Engineer: The target is the outer membrane lipoprotein BamD-like domain-containing protein from Polyangiaceae.

Target sequence: MRWFHASALAVVVAATVGCASMPAEVYVHSFASGQRAFHAGRYKEAARAFTEAATKADRVKDRDEAYFMAARAHERDADWASAQRAYEQLVAASPKGPRAVRAEFELAELAIRQGDETQGFAQLFAALRRHPEHGFARRALRMLVDHQEALGGPAGAVSWLEREGSGLRGTELDQMVRYELGRAEERAGDRARALRTLLDAARAHPYPTGPLTDNALFHAARLAEELGRPEEAISILRELLAPRETASTGSYERPLFDDAQLRIAQIYRDTLKDHASARREFRRLYEKHRTSLMRDDVLWAEAKLWLEDGQQREACSVAALLRRDFPESRYARCAHRLCPTLEASGKPCAAYIERDLTQKDDEGER

Starting minibinder: MRFRFRRRLRDLSIDEIIELADDLEEELEDFPSSQSIVVTEIISVVEAYEDGTIDRKELRQKMKRIFSYYGLEFDDD

Predicted complex (target, then binder):
């Protein structure tokens, strides 16, 4: 299913940019026929249609894509022998092409699935060392680390990353190796070491050159919290939120921005017991993170803190804002519970939301 | 300029999402800054899902936003 959509995306993107050669029309027609059959679960038919498309391709990359999809159709048909042969032929025909490189990874995974674990993982690591820049290199590294952890626990994963992973430190996988090491050190129970390793991984590879920079910072902040360093955790999360040269517009938000902003507010509320700062940080999410699904949640959290501090007028202001901006929110039908002067909604407030409102933050331990 | 898949994003596996990212990276090779950013963003979201930082609903919404920014739309959920 997945490769059907990927191939269609590639064709459409190329057409929209208008800068590359176009695929042959007869290729596009045959390839789309293969995609329709694949989507419908007719995998033998899909494999034949993709093979036909390959014969009609004018560009090497279109031929290789069609042959790759034929191999994937054989896998979905559970014809492992045909899939293996098709991947092997693709590697032989275009050994440096991106789909042939992907096929090297798929051949290793196929061997692992068929129970040849020792040879399959050796093949996977060899493919990884040959192609550390490939888009599947991260998945391959994760599979190798998971395998080592299955054999020797988190300490076994740490040892493997320190010894065998060192050869990858000079490659495009440098950050990923450091990141996996920090995560494995955490699973081994060494939170202080994990914190240092993850900070190093993030700072050695600033966004966007490091795809895991924000992830490393987010985990480092959580580890700082667990080590009793909430101010350091907030500082790390602000480092995550710092502006970077990415998209030229100010409206683009990196994927972990809203999660980082929320965590800052929660640390102020729950650990530092600084309700004024917590309310400000919740409001910042609503104001600055316009694509976030949590904008109504943080208004609810702000209003609740106003009520806990006896500030009814401010809670009413937030309740009105919540109802105005998020009328379809699960919280909108509860706004009158925050502010008695608001008219009750036609839909009832959910009982779990009403219970959350009446539960004081500091009372749960007793 | 815009392309719509005939599938919902929630029906895609993690491997399918990675393959979409690889294909988008290849088609953006004439726009190196956009190419680098799209791959970085997808890797970050996939990792956050795999490590439990975000759930499947958050994964879907963050991926839909990333792909939409680069001109790919999916069927509604």
């Amino acid at each position: 299913m997945r490769w059907f959509h990927a191939s269609a995306l590639a064709v459409v993107v190329a057409a929209t940019v208008g800068c590359a050669s176009m695929p042959a029309e007869v290729y596009v027609h045959s390839f789309a026929s293969g995609q329709r059959a694949f989507h419908a679960g007719r995998y033998k038919e899909a494999a034949r249609a993709f093979t036909e498309a390959a014969t009609k391709a004018d560009r090497v990359k279109d031929r290789d894509e069609a042959y790759f999809m034929a191999a994937r159709a054989h896998e979905r048909d559970a014809d492992w022998a045909s899939a293996q042969r098709a991947y092997e032929q693709l590697v032989a025909a275009s050994p440096k092409g991106p789909r042939a490189v992907r096929a090297e990874f798929e051949l290793a995974e196929l061997a692992i699935r068929q129970g040849d674990e020792t040879q399959g993982f050796a093949q996977l690591f060899a493919a990884l060392r040959r192609h550390p820049e490939h888009g599947f290199a991260r998945r391959a590294l994760r599979m190798l680390v998971d395998h080592q952890e299955a054999l020797g626990g988190p300490a076994g994963a740490v040892s493997w990353l320190e010894r065998e992973g060192s050869g990858l430190r000079g490659t495009e996988l440098d950050q990923m190796v450091r990141y996996e090491l920090g995560r494995a050190e955490e699973r081994a129970g060494d939170r202080a070491r994990a914190l240092r390793t993850l900070l190093d991984a993030a700072r050695a590879h600033p966004y966007p050159t490091g795809p895991l920079t924000d992830n490393a910072l987010f985990h480092a902040a959580r580890l700082a919290e667990e080590l009793g360093r909430p101010e350091e955790a907030i500082s790390i999360l602000r480092e995550l939120l710092a502006p970077r040269e990415t998209a030229s517009t100010g409206s683009y938000e990196r994927p972990l921005f809203d999660d980082a902003q929320l965590r800052i507010a929660q640390i102020y509320r729950d650990t530092l017991k600084d309700h004024a700062s917590a309310r400000r940080e919740f409001r910042r999410l609503y104001e600055k993170h316009r694509t976030s699904l949590m904008r109504d949640d943080v208004l609810w959290a702000e209003a609740k803190l106003w009520l806990e501090d006896g500030q009814q007028r401010e809670a009413c202001s937030v309740a009105a804002l919540l109802r105005r901006d998020f009328p379809e929110s699960r919280y909108a039908r509860c706004a009158h519970r925050l502010c008695p002067t608001l008219e009750a909604s036609g839909k009832p407030c959910a009982a779990y939301i009403e219970r959350d409102l009446t539960q004081k933050d500091d009372e749960g331990e007793r | 300029m815009r392309f719509r898949f005939r599938r919902r994003l929630r029906d895609l596996s993690i491997d399918e999402i990675i393959e979409l990212a690889d294909d988008l990276e290849e088609e953006l090779e004439d726009f190196p800054s956009s190419q680098s950013i799209v791959v970085t963003e997808i890797i970050s979201v996939v990792e956050a899902y795999e490590d439990g930082t975000i759930d499947r609903k958050e994964l879907r919404q963050k991926m839909k936003r990333i792909f939409s920014y680069y001109g790919l739309e999916f069927d509604d959920d």

Analyst: All structures and binding outcomes here are computed predictions, not measurements.

Engineer: Is the binder mutant S36L/E58R predicted to improve on the starting design?

Analyst: Yes, and it becomes the incumbent. Binder E58 sits near a like charge, target D259, and arginine turns that repulsion into a salt bridge. Leucine rests against target P208, which serine only grazed. Either mutation could explain the gain.

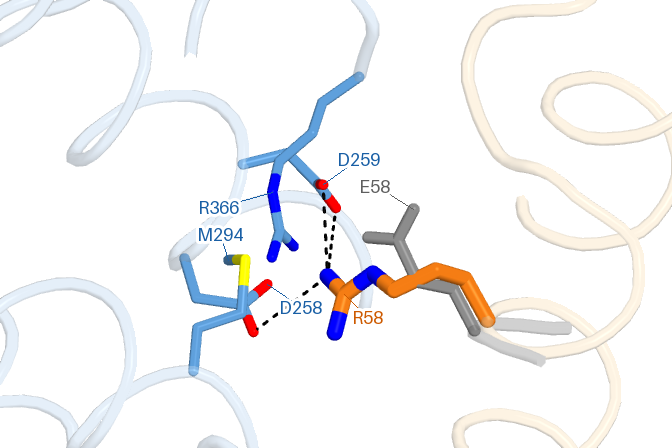
E58R beside target D258, D259 and M294, with the old side chain gray, the new one orange and target residues blue. Only one of the repeated predictions is pictured each time, with dashes for its possible hydrogen bonds; the text counts only contacts that most of the models share.

Engineer: Is R6K/D23Y expected to bind more tightly than the incumbent?

Analyst: Yes, and both mutations carry forward. The contacts don't explain why: neither new residue steadily engages the target, and the old aspartate only brushed target M1 and R99.

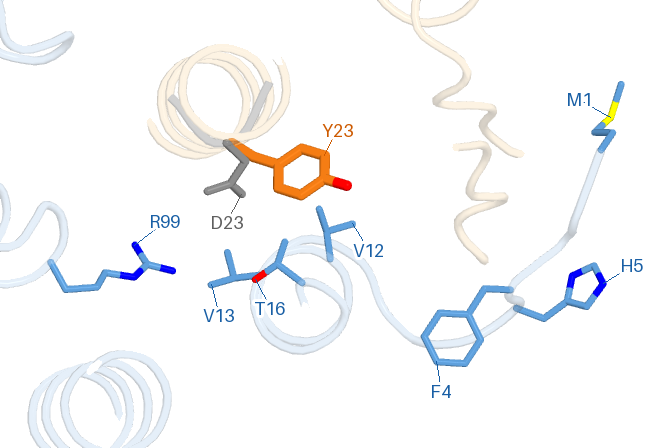
D23Y with target M1, F4 and R99.

Engineer: Is E47D/K62E predicted to bind more poorly?

Analyst: Yes, far more poorly. Binder position 62 loses salt bridges to target D258 and D259 and a hydrogen bond to the P255 backbone. The shorter acid at 47 loses its bridge to target R142. Reversing the charge beside two aspartates is probably costly, though it isn't tested alone.

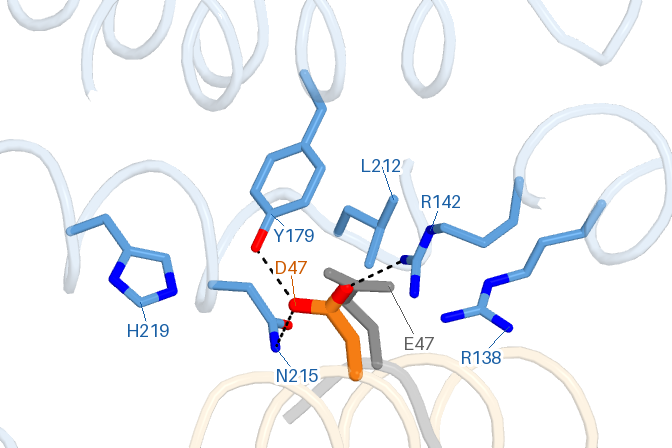
E47D with target R142, Y179, L212 and N215.

Engineer: Is K6L/E16S/E41G/S44N a predicted upgrade?

Analyst: No, a large downgrade, and the binder docks differently. Binder S44 hydrogen-bonds to target N215, whereas asparagine bonds to the backbone of target P211. Glycine at 41 gives up most contact with target P255 and may loosen its own helix. Binder positions 6 and 16 stay disengaged.

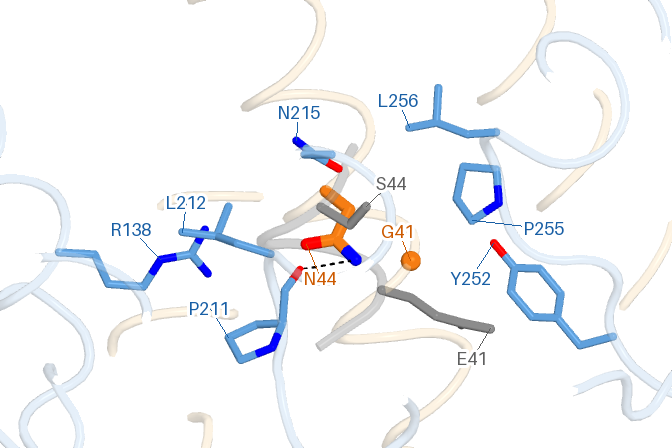
S44N and E41G with target P211, N215 and P255.

Engineer: Do the predictions make D15Y/E16D/Q61N an improvement?

Analyst: No, a step backward. Tyrosine lies against target R139 but loses aspartate's salt bridge to it, a possible cause. Binder position 61 still meets target L293, and 16 has no lasting partner. The binder also shifts, taking its L36 off target P208.

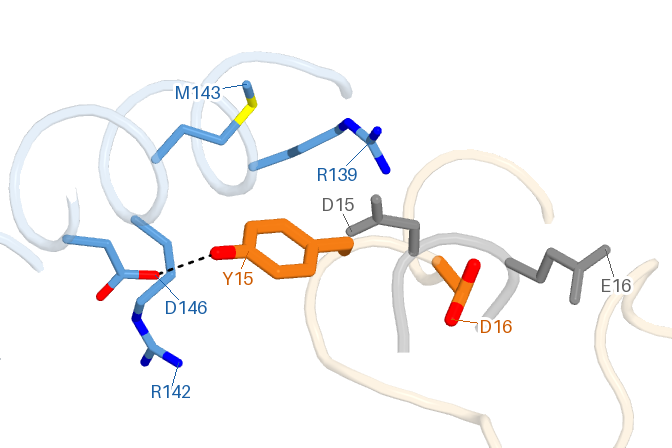
D15Y and E16D near target R139 and R142, with the old binder laid onto the new pose.

Engineer: Does R4Y/D15W/R58V tighten the modelled binding?

Analyst: No, it weakens it. Valine forfeits the salt bridge to target D259, and tryptophan touches target R139 without pairing with its charge. The new tyrosine only skims target V12, apparently too little to compensate.

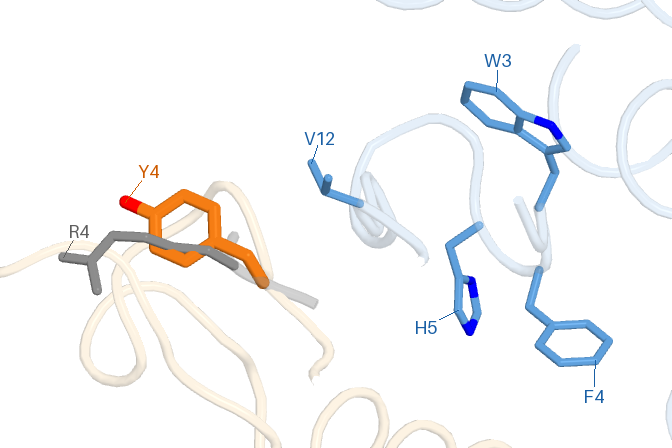
R4Y with target W3, F4, H5 and V12.

Engineer: Is R4N/I18S/S44W/E47H expected to bind worse than the incumbent?

Analyst: Yes, much worse, in a different orientation. Tryptophan loses serine's hydrogen bonds to target N215, and its bulk may force the rearrangement. Histidine meets target R138 but drops glutamate's links to R142 and Y179. Binder position 18 loses target F136, while 4 remains free.

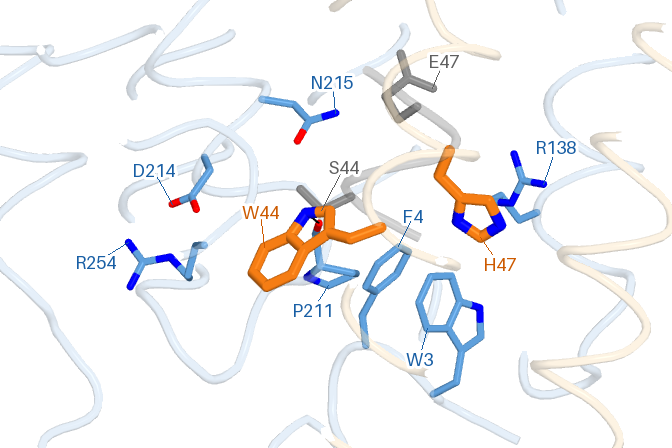
S44W and E47H with target R138, P211, D214, N215 and R254.

Engineer: Is R2K/F5V/E50Q an upgrade in computed binding?

Analyst: No, a sideways move, so the incumbent stays. Glutamine hydrogen-bonds to target R142, valine brushes target L9 through V11, and lysine finds no partner. The added contacts seem to bring little net benefit.

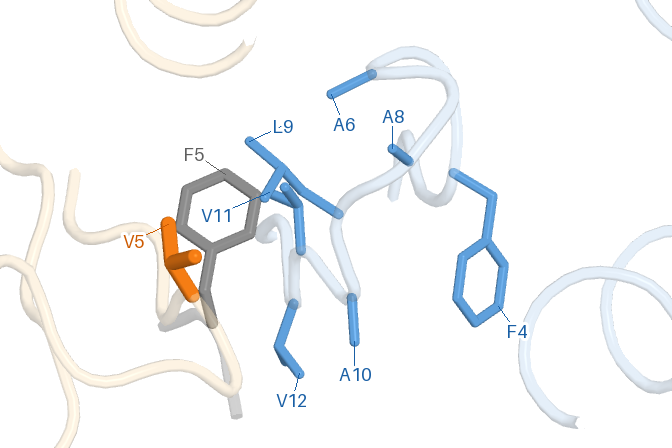
F5V with target L9, A10 and V11.

Engineer: Is R2K/E47Q predicted to be an improvement?

Analyst: No, roughly equal, and it isn't kept. Glutamine loses the salt bridge to target R142 and the hydrogen bond to Y179, yet still nestles against target Y179, L212 and N215. Binder K2 is uninvolved. The charge at 47 looks dispensable, perhaps because nearby target E180 repels it.

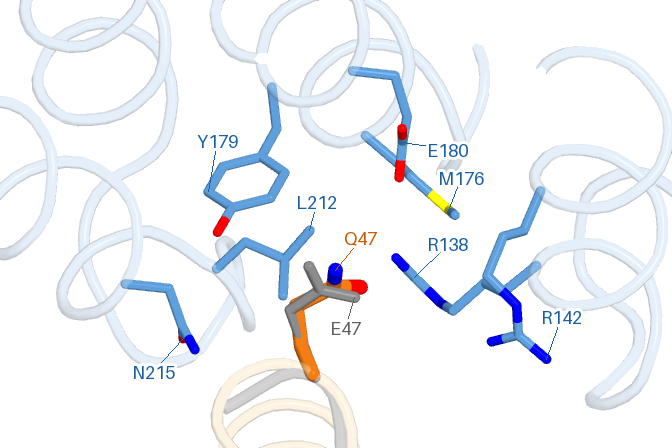
E47Q with target R142, Y179, E180 and L212.

Engineer: Does R2W/D15V/E26D bind more tightly in the predictions?

Analyst: No, far more weakly. Binder D26 gains salt bridges to target R99 and R102, but valine loses the one to target R139, and tryptophan holds nothing. Binder T40 also slips from target Y207 and loses its hydrogen bond to the P208 backbone. Those losses may outweigh the new bridges.

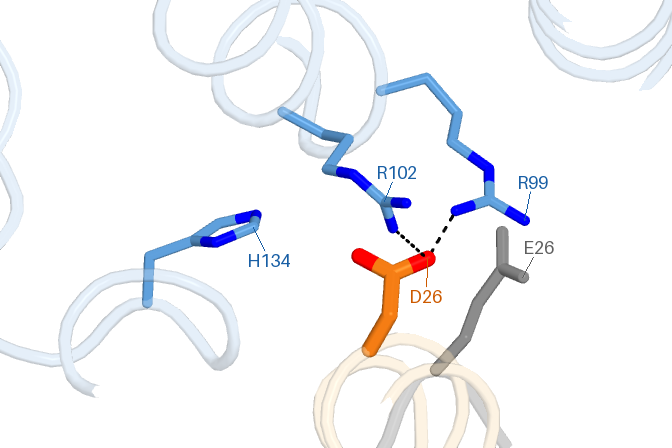
E26D near target R99 and R102, with the old binder laid onto the new pose.

Engineer: Is modelled binding poorer with R2L/Q61E?

Analyst: Yes, it is poorer. Binder position 2 stays unengaged and 61 still leans on target L293, so the contacts offer no clear cause. A charge beside that nonpolar side chain might be unfavorable.

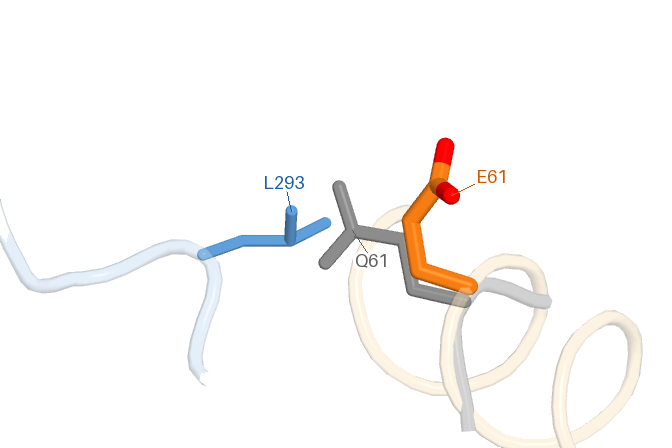
Q61E with target L293.

Engineer: Is E16Y/L36F/E41Q an expected upgrade?

Analyst: No, a downgrade. Glutamine adds a hydrogen bond to target Y207 and contact with Y252, while the new tyrosine has no steady partner. Phenylalanine takes leucine's place on target P208, and binder T40 loses its packing there. Crowding by the larger ring is one possibility.

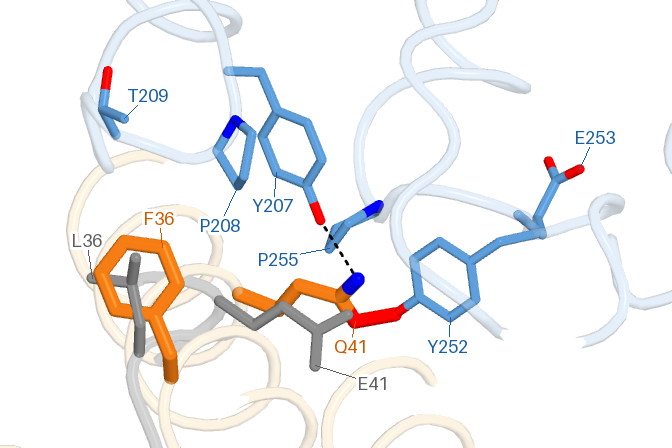
E41Q and L36F with target Y207, P208, Y252 and P255.

Engineer: Is R4K/E47F/T53I/R65L predicted to improve on the incumbent?

Analyst: Yes, and it takes over. Phenylalanine trades glutamate's polar bonds for packing against target R138, M176 and L212, removing a like charge near E180. Isoleucine keeps threonine's contact with target F218 and adds N215, H219 and L256. Leucine loses a hydrogen bond to the backbone of target T291, and lysine sits free. Better nonpolar packing plausibly drives the gain, though no mutation is isolated.

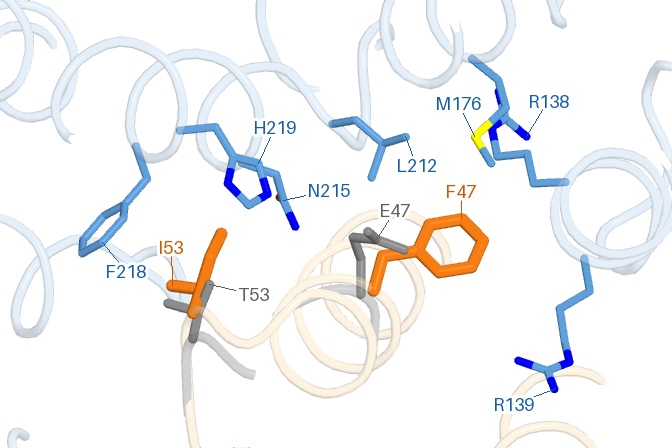
E47F and T53I with target R138, M176, L212, F218 and H219.

Engineer: Is M1W/F3Q/D15Y/T40M expected to bind more tightly?

Analyst: No, more weakly. Methionine at 40 still fits against target Y207, P208 and P211, but lacks threonine's hydroxyl for bonding to the P208 backbone, which may matter. Tyrosine reaches target F136, while binder positions 1 and 3 let go of target R2 and F4.

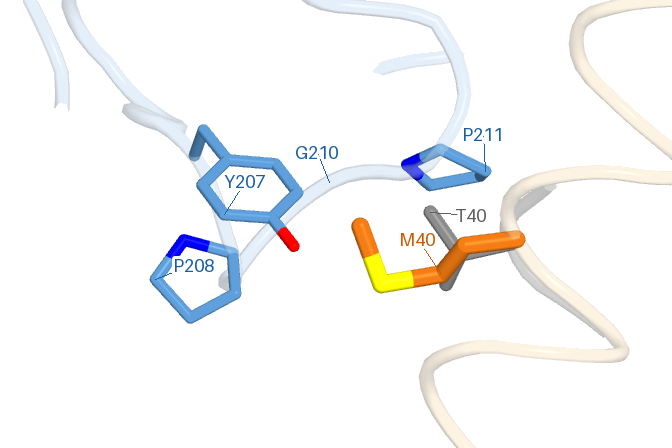
T40M with target Y207, P208, G210 and P211.

Engineer: Does R2Y/F3K/E16F/I53Y lower the predicted affinity?

Analyst: Yes, it does. Binder Y53 hydrogen-bonds to target Y179 and H219 but loses isoleucine's contact with L256. The other new residues have no steady partners. The ring may displace the binder, since its L36 packing and T40 hydrogen bond at target P208 both disappear.

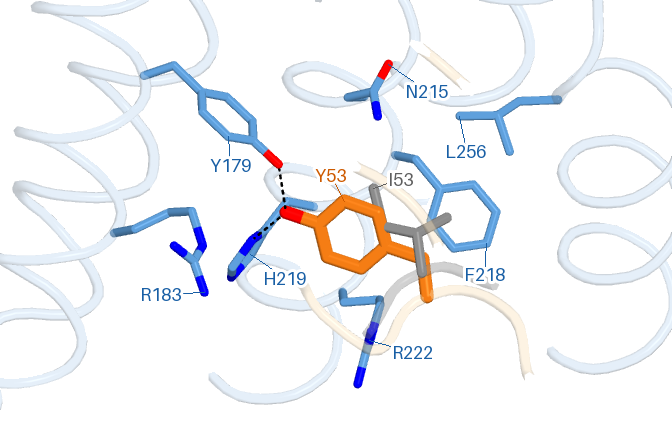
I53Y with target Y179, F218, H219 and L256.

Engineer: Is D15Y/E41D/I43T a predicted upgrade?

Analyst: Yes, and it becomes the incumbent. Binder D15 by now only grazes target R139, whereas tyrosine hydrogen-bonds to target R72, R102 and E106 and lies against F136 and R139. Aspartate at 41 keeps target P255 and adds hydrogen bonds to Y207 and Y252. Threonine retains target P211 but loses R138 and L212. D15Y also appears in two losing mutants, without these hydrogen bonds, so its value probably depends on context.

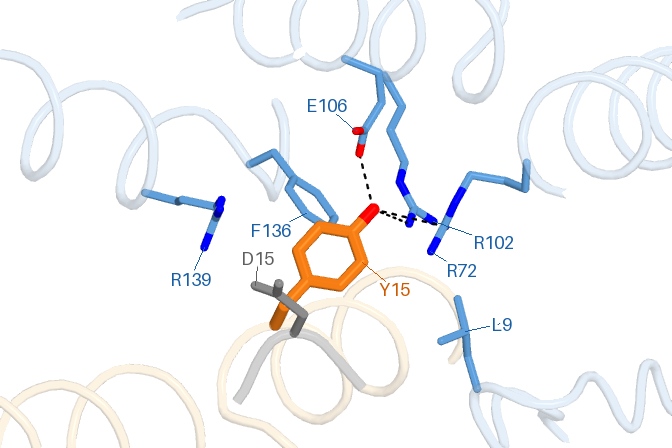
D15Y with target R72, R102, E106, F136 and R139.

Engineer: Which design is best overall?

Analyst: This incumbent, with a confidently modelled interface and far better predicted binding than the start. It carries R4K/R6K/D15Y/D23Y/S36L/E41D/I43T/E47F/T53I/E58R/R65L.

Final sequence: MRFKFKRRLRDLSIYEIIELADYLEEELEDFPSSQLIVVTDITSVVFAYEDGIIDRKRLRQKMKLIFSYYGLEFDDD

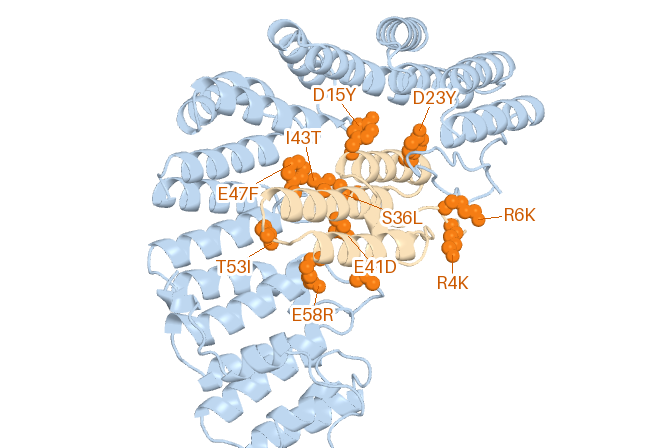
The final complex, with the target pale blue, the binder pale orange and side chains that differ from the start as orange spheres.

Engineer: What does this target want from a binder?

Analyst: The mutations come in groups, so individual preferences are inferences. Along the binder's second helix, the predictions favor small hydrogen-bonding residues: T40 for the backbone of target P208, D41 for target Y207 and Y252, and S44 for target N215. Around them they favor nonpolar binder residues: L36 on target P208, F47 against target M176 and L212, and I53 in the following loop against target F218 and L256.

On the third helix, they favor positive charges at binder 58 and 62, facing target D258 and D259. On the first, they favor binder I18 on target F136, and Y15 where it can reach target R72, R102 and E106.

The predictions argue against enlarging binder 40 or 44, putting rings at 36 or 53, or placing acids at 61 or 62. New polar bonds elsewhere seem a poor trade when they loosen the hold around target P208.